Target, a CDP-glycerol glycerophosphotransferase family protein from Clostridioides difficile (possibly just one domain): MLYTPTWRDWIKFSSGKFTDTDYFKNIMNFLNDDKLNKILDEKDINVKIYMHHLMHEFIDDIKENITGKRIVFLDKGVTLANEIRKSAANITDYSSVAIDFLYMNRPILFYQFDLDEYMEKVDSYIDLKSEMFGSLAYNNDEAVNKLIDIIENNFEVMDNQKNERNKFFRYNDNKNCKRIYDCVLSKIK

Starting nanobody, numbered sequentially rather than by an antibody scheme: QVQLVESGGGLVQPGGSLRLSCAASGFSIRLFDMYWVRQAPGKGPEWLSHMIALFGPKKYTDSVKGRFTISRDNAKNTLYLQMNSLKPDDTAVYYCVARLGILRGTSYWGQGTQVTVSS

The two are predicted to dock like this:
């Protein structure tokens, strides 16, 4: 699984310690959750963390506080595109990496423990209820339980995510979304 | 078919304002990273602003920050660039660009719209 937490600009300019922030505490509570780490061990699954380059000064604080062996930190030299292709699911909050997983028809968990603050400070007001896809969680228990459900359902995607994927491919010429997919591929050349 | 059509360009005096529109078809702009790029005569393309997919974080290059505002209307499938306090150096062809995620690396470009700032 690929975990892609987004950066919070307001943390870098705060006068407090990073380890005292709600951002750090929520991430640690999630990654160190006993139920999560138990199922990761039982199913032989890793959670790989891809950190934004602006978070690299805080990575040691996160590493030193991780208790589970299934939590893997991706090094600076890795290719994000390759890690996306290899991963069965995306865990994120606000990252557009979720769009690549939507495209690949793989499950997505949006863990948004600070949604109201993020939307206010980033100046991003969207009606998300009618346009959301994947699994949504706003606290640790929701995030862990929904991630366990993804694992126990063998990484199958829900209908709301399949429906949202069809919006990428608006043209449906009786032959389905495949033609739209092929059109997008042909433009990579 | 994926298509982007820019409009709202024209001739304007220094200190004036223009609003550019980019009508998109064949995809939902909400799901794409959307960009405004300009190219002045004899220069390379310059990134100006973008909106990230889904949650729409906005960013601006320093030369336009505070003067230009990017926005979108998902219901109309249209991207906007509000340009205020225009300068002669803003004279260029303005392009709307859409990018689908990291894996695809593909960019879709409109035909561009000319903006000319002169007295």
């Amino acid at each position: 699984m690929l975990y892609t937490p987004t950066w919070r600009d307001w943390i870098k300019f705060s006068s407090g310690k990073f380890t005292d922030t709600d951002y750090f505490k929520n991430i640690m509570n999630f990654l160190n959750d006993d139920k999560l780490n138990k199922i990761l061990d039982e199913k032989d699954i890793n959670v790989k963390i891809y950190m934004h380059h602006l978070m690299h000064e805080f990575i040691d604080d996160i590493k030193e506080n991780i208790t589970g062996k299934r939590i893997v930190f991706l090094d600076k030299g890795v290719t994000l595109a390759n890690e996306i292709r290899k991963s069965a699911a995306n865990i994120t909050d606000y990252s557009s990496v979720a769009i690549d997983f939507l495209y690949m028809n793989r499950p997505i968990l949006f863990y948004q423990f600070d949604l109201d603050e993020y939307m206010e400070k980033v100046d991003s007001y969207i009606d998300l209820k009618s346009e959301m896809f994947g699994s949504l969680a706003y606290n640790n228990d929701e995030a862990v339980n929904k991630l366990i459900d993804i694992i126990e359902n063998n990484f199958e995607v829900m209908d709301n995510q399949k429906n949202e994927r069809n919006k990428f491919f608006r043209y449906n010429d009786n032959k389905n979304c495949k033609r739209i997919y092929d059109c997008v591929l042909s433009k990579i050349k | 078919q994926v298509q982007l059509v820019e409009s709202g360009g024209g001739l304007v005096q220094p200190g004036g304002s223009l609003r550019l529109s980019c009508a998109a078809s064949g995809f939902s702009i909400r799901l794409f990273d959307m960009y405004w790029v300009r190219q002045a005569p004899g220069k390379g393309p310059e990134w100006l602003s973008h909106m990230i997919a889904l949650f729409g974080p906005k960013k601006y290059t320093d030369s336009v920050k505070g003067r230009f505002t990017i926005s979108r209307d998902n219901a109309k499938n249209t991207l906007y660039l509000q340009m205020n306090s225009l300068k002669p150096d803003d004279t260029a062809v303005y392009y709307c660009v859409a990018r689908l995620g990291i894996l695809r690396g593909t960019s879709y470009w409109g035909q561009g719209t000319q903006v000319t700032v002169s007295s």

The site was largely helical. The binder's CDR1 lay against target I99, E131 and F168, CDR2 against a hydrophobic patch including Y94, F110 and M132, and CDR3 around A81, I84, D100 and Y103. All structures and outcomes here were computed, and none was measured in a lab. Each candidate was made from, and compared with, the best design so far, called the incumbent.

The first candidate, L103->Q, replaced a CDR3 leucine that rested on target A81, I84, R85, D100 and M104. It was a predicted loss. The binder shifted, glutamine ended up against target V184, and the backbone hydrogen bonds from binder positions 102 and 103 to target D100 disappeared. A polar amide probably could not anchor the loop as leucine had.

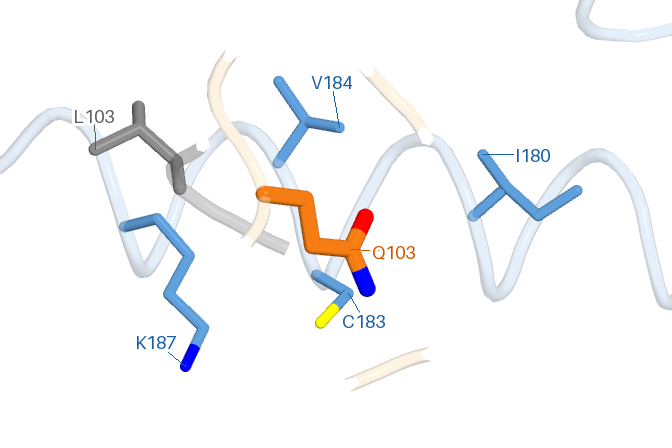
L103->Q near target I180, C183, V184 and K187, with the old binder overlaid on the new placement (old side chain gray, new orange, target blue). Here and below, any dashes link polar atoms that lie close in one sampled model; the text goes by what most predictions agree on, which may be fewer bonds.

R104->D replaced a CDR3 arginine that lay against target Y103 and hydrogen-bonded to it. The modelled interface improved, and this became the incumbent. Aspartate only grazed target D100, C177 and Y181, but the binder repositioned, bringing its L100 onto target Y103 and its G26 backbone into a hydrogen bond with target N172. Removing the long arginine may have let the loops settle better.

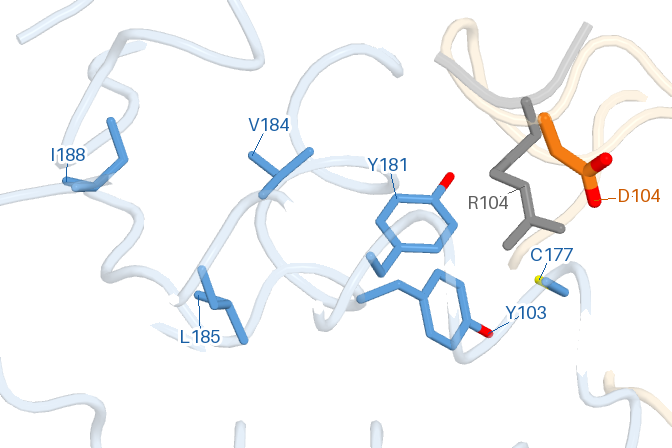
R104->D with target Y103, C177, Y181 and V184.

I52->F + D104->N changed a CDR2 residue that skimmed target S96, along with the new aspartate near target D100, C177 and Y181. The calculation favored the pair, and both were carried forward. Contacts stayed just as faint and do not explain the gain. Removing a negative charge near D100 could have helped, but neither replacement was tested alone.

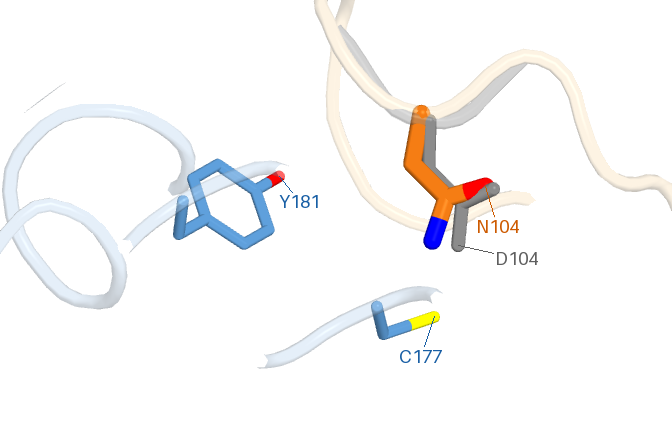
D104->N with target C177 and Y181.

S28->T added a methyl group to a CDR1 serine at the fringe of target E164. This was disfavored by the calculation. Threonine brushed target Y171, and although binder R30 gained a salt bridge to E131, binder L31 lost target L102 and F133. The branched side chain may have nudged CDR1 out of place.

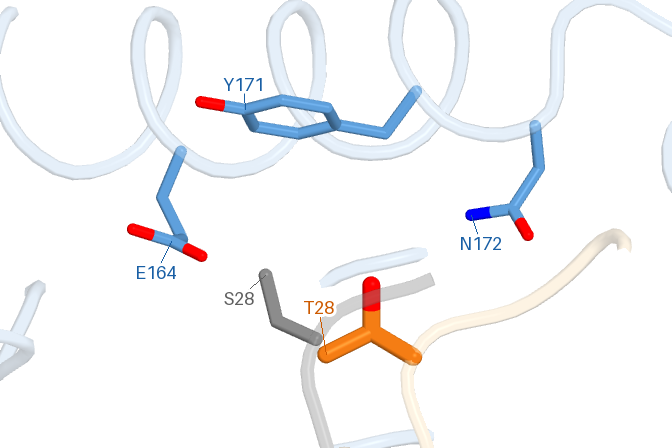
S28->T with target E164, Y171 and N172.

K58->N replaced the CDR2 lysine that formed a salt bridge with target D123. The modelled interface deteriorated. Asparagine hydrogen-bonded to target Y125, and the backbone bond to target S124 passed from binder F55 to L54. These contacts apparently did not repay the lost charge pair.

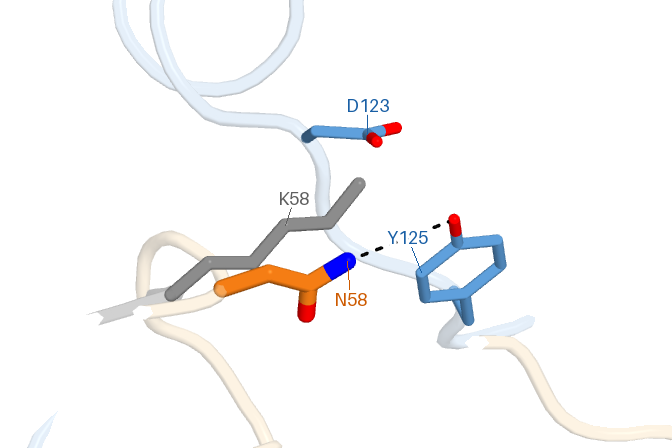
K58->N with target D123 and Y125.

In F55->Y + N104->S, the old phenylalanine sat among target Y94, F110, M119, I126, L128 and M132, while the asparagine made only glancing contacts. The prediction was essentially unchanged, so the incumbent stayed. Tyrosine hydrogen-bonded to target Q112 but gave up F110, I126 and the backbone bond to S124, while serine rested on target Y181. Gains and losses may have cancelled.

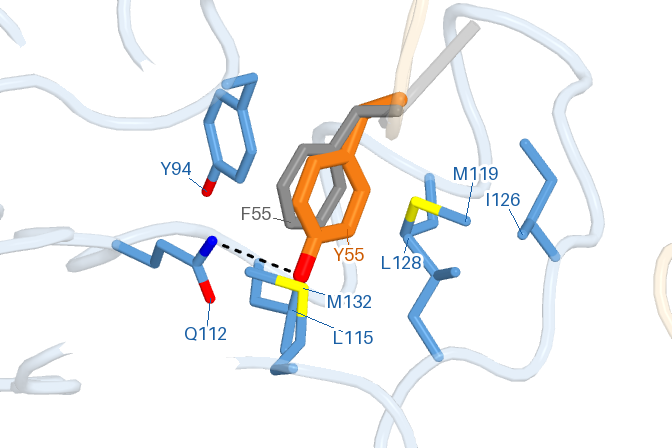
F55->Y with target Y94, Q112, M119, I126, L128 and M132.

L54->W enlarged a CDR2 leucine nestled against target I99, F110, I126 and F133. The result was a large predicted loss. Tryptophan kept F133 but otherwise lay on E131 and M132, and binder L31 and F55 also shed contacts. The indole was probably too big for the leucine's recess.

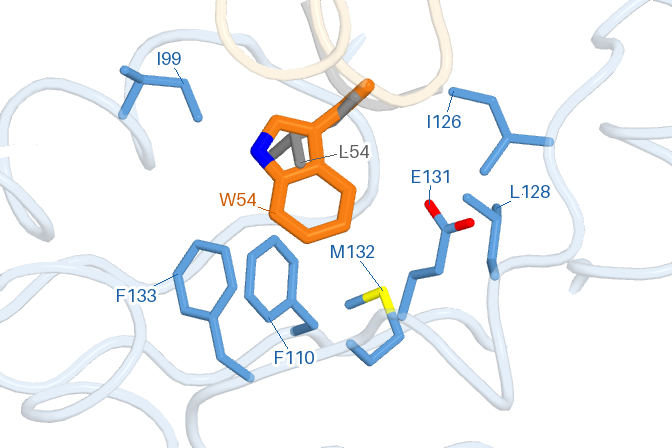
L54->W with target I99, F110, I126, E131, M132 and F133.

F52->E + S107->L changed a residue that just reached target S96 and a CDR3 serine with no persistent target contact. The calculation rated it about level, and neither was kept. Glutamate still only skimmed S96 and leucine found no partner, suggesting that both positions were peripheral.

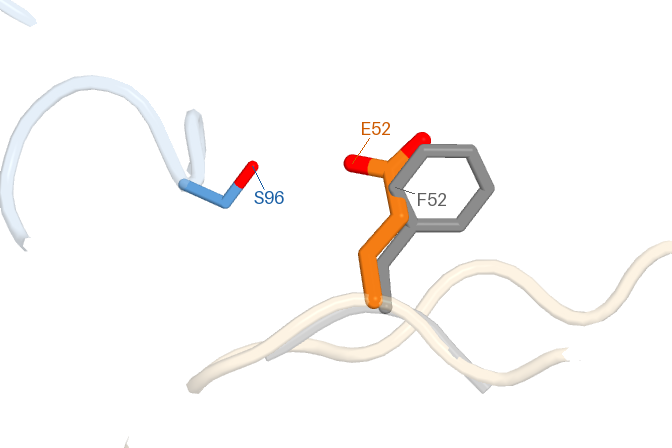
F52->E with target S96.

R30->N replaced a CDR1 arginine that lay along target E131, hydrogen-bonded to its backbone and formed a salt bridge with E164. A predicted loss followed. Asparagine held no lasting contact, presumably lacking both the reach and the charge for this acidic patch.

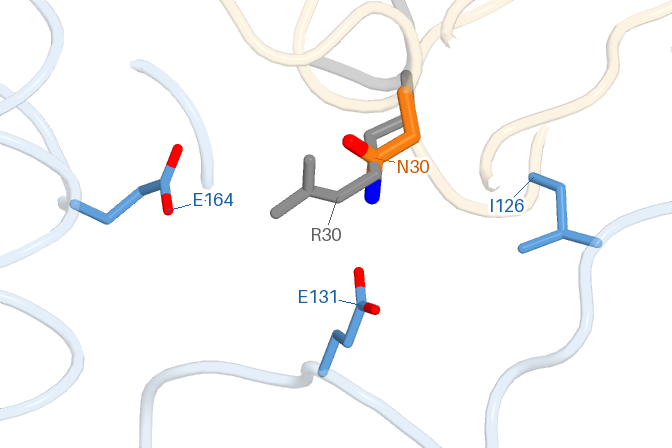
R30->N with target I126, E131 and E164.

L31->E + F32->K put charges into CDR1, where leucine had touched target I99, L102, F133 and E164, and phenylalanine had touched F168. The modelled interface deteriorated sharply. The binder could no longer be placed with confidence, so no new contacts could be read. Burying charges on a mostly nonpolar surface was likely costly, though the damage cannot be assigned to either replacement.

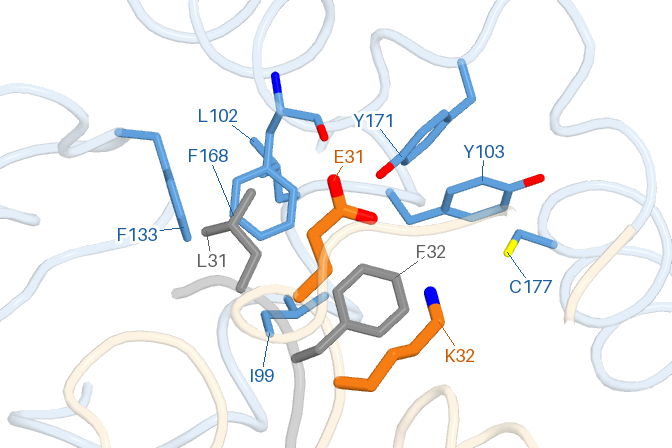
L31->E + F32->K with target I99, L102, F133 and F168.

L100->Y replaced a CDR3 leucine lying against target I99, Y103 and F168. The calculation disfavored it. Tyrosine kept Y103 but exchanged I99 and F168 for F169 and Y181, suggesting that the longer ring did not fit where leucine had.

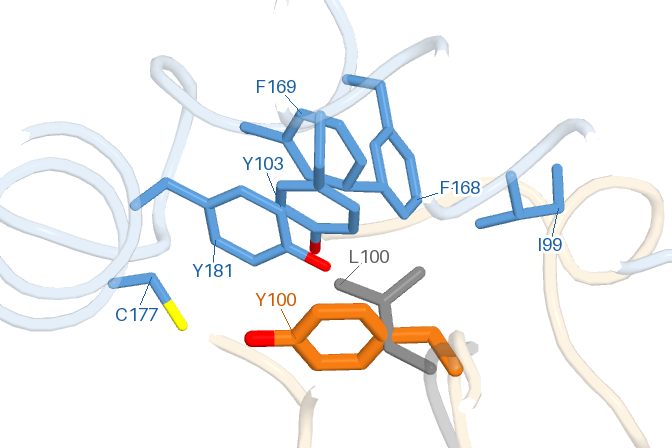
L100->Y with target I99, Y103, F168, F169 and Y181.

G101->L added a side chain where CDR3 passed lightly over target I99 and D100. This produced a large predicted loss. Leucine touched I99, but the binder moved and its L31 left target E164. The loop probably needed glycine's small size or backbone freedom.

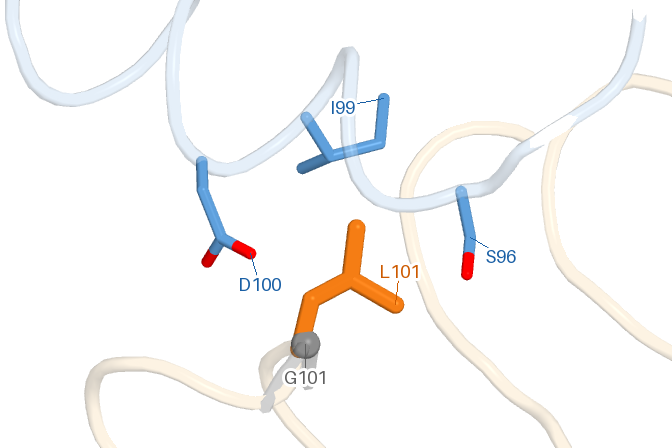
G101->L with target S96, I99 and D100.

L103->G removed the side chain seated against target A81, I84, R85, D100, M104 and Y181. It was strongly disfavored by the calculation. Glycine retained only faint contact with A81 and D100, the backbone bond to D100 vanished, and binder L31 and F55 lost contacts too. Together with the glutamine result, this pointed to leucine as a hydrophobic anchor.

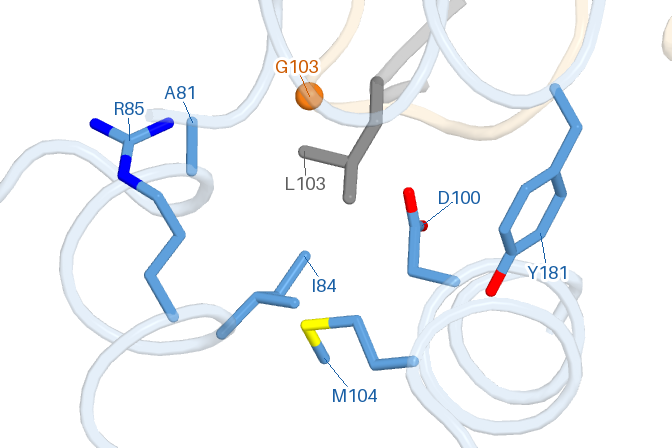
L103->G with target A81, I84, R85, D100, M104 and Y181.

F27->V + G101->P changed a CDR1 ring resting on target F168 and the glycine beside target I99 and D100. The modelled interface deteriorated. Valine scarcely reached F168. Proline met I99, D100 and Y103, while binder L31 lost I99 and binder L100 lost Y103. Proline may have crowded its neighbours, but the shortened side chain at 27 could also be responsible.

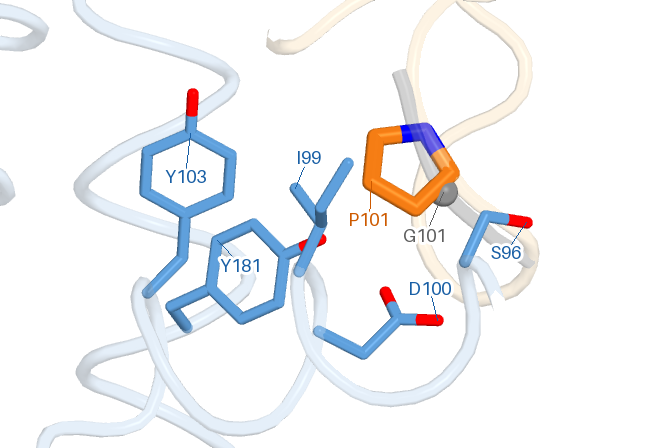
G101->P with target S96, I99, D100, Y103 and Y181.

Y108->I replaced a CDR3 tyrosine hydrogen-bonded to target N174. It came out as a predicted loss. Isoleucine found no stable partner, the binder shifted, and its L31 traded target F133 and E164 for F168. The tyrosine may have helped fix the binder's orientation.

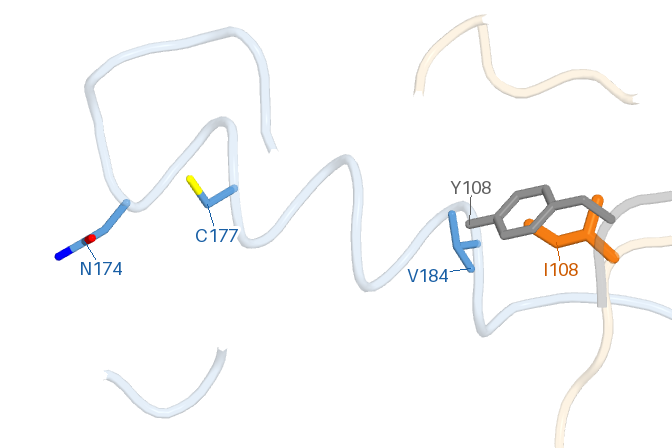
Y108->I with target N174, C177 and V184.

The best design overall came from the third candidate and differed from the start by I52->F + R104->N. The calculation favored it over the start by a wide margin, although its modelled interface was only moderately confident.

Final sequence: QVQLVESGGGLVQPGGSLRLSCAASGFSIRLFDMYWVRQAPGKGPEWLSHMFALFGPKKYTDSVKGRFTISRDNAKNTLYLQMNSLKPDDTAVYYCVARLGILNGTSYWGQGTQVTVSS

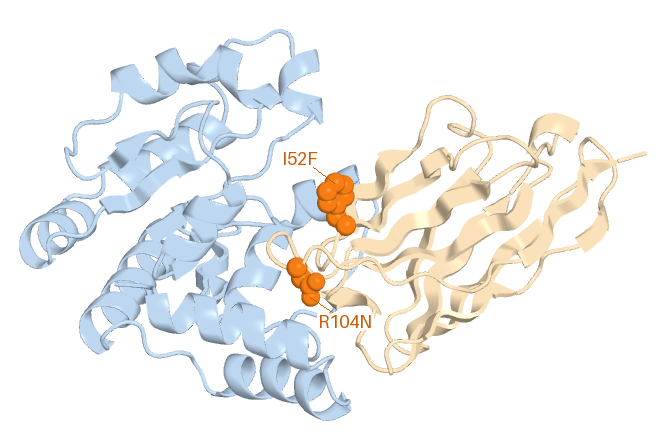
The final complex, with the target pale blue, the binder pale orange and the changed side chains as orange spheres.

The predictions favored a hydrophobic core of closely sized side chains: binder L103 against target A81, I84 and M104, L54 against I99, F110 and F133, and L100 against I99, Y103 and F168. Binder L31, F27, F32, I102 and an aromatic at 55 completed that surface, though none was tested alone. Around it, the calculation preferred long positive side chains at 30 and 58, facing target E164 and D123, and tyrosine at 108 for target N174. It also favored glycine at 101, serine over threonine at 28, and a small polar residue over arginine at 104, while 52 and 107 appeared tolerant. The changes to avoid, by these predictions, were extra bulk at 54, 100 or 101, paired charges at 31 and 32, and loss of the hydrophobic side chain at 103.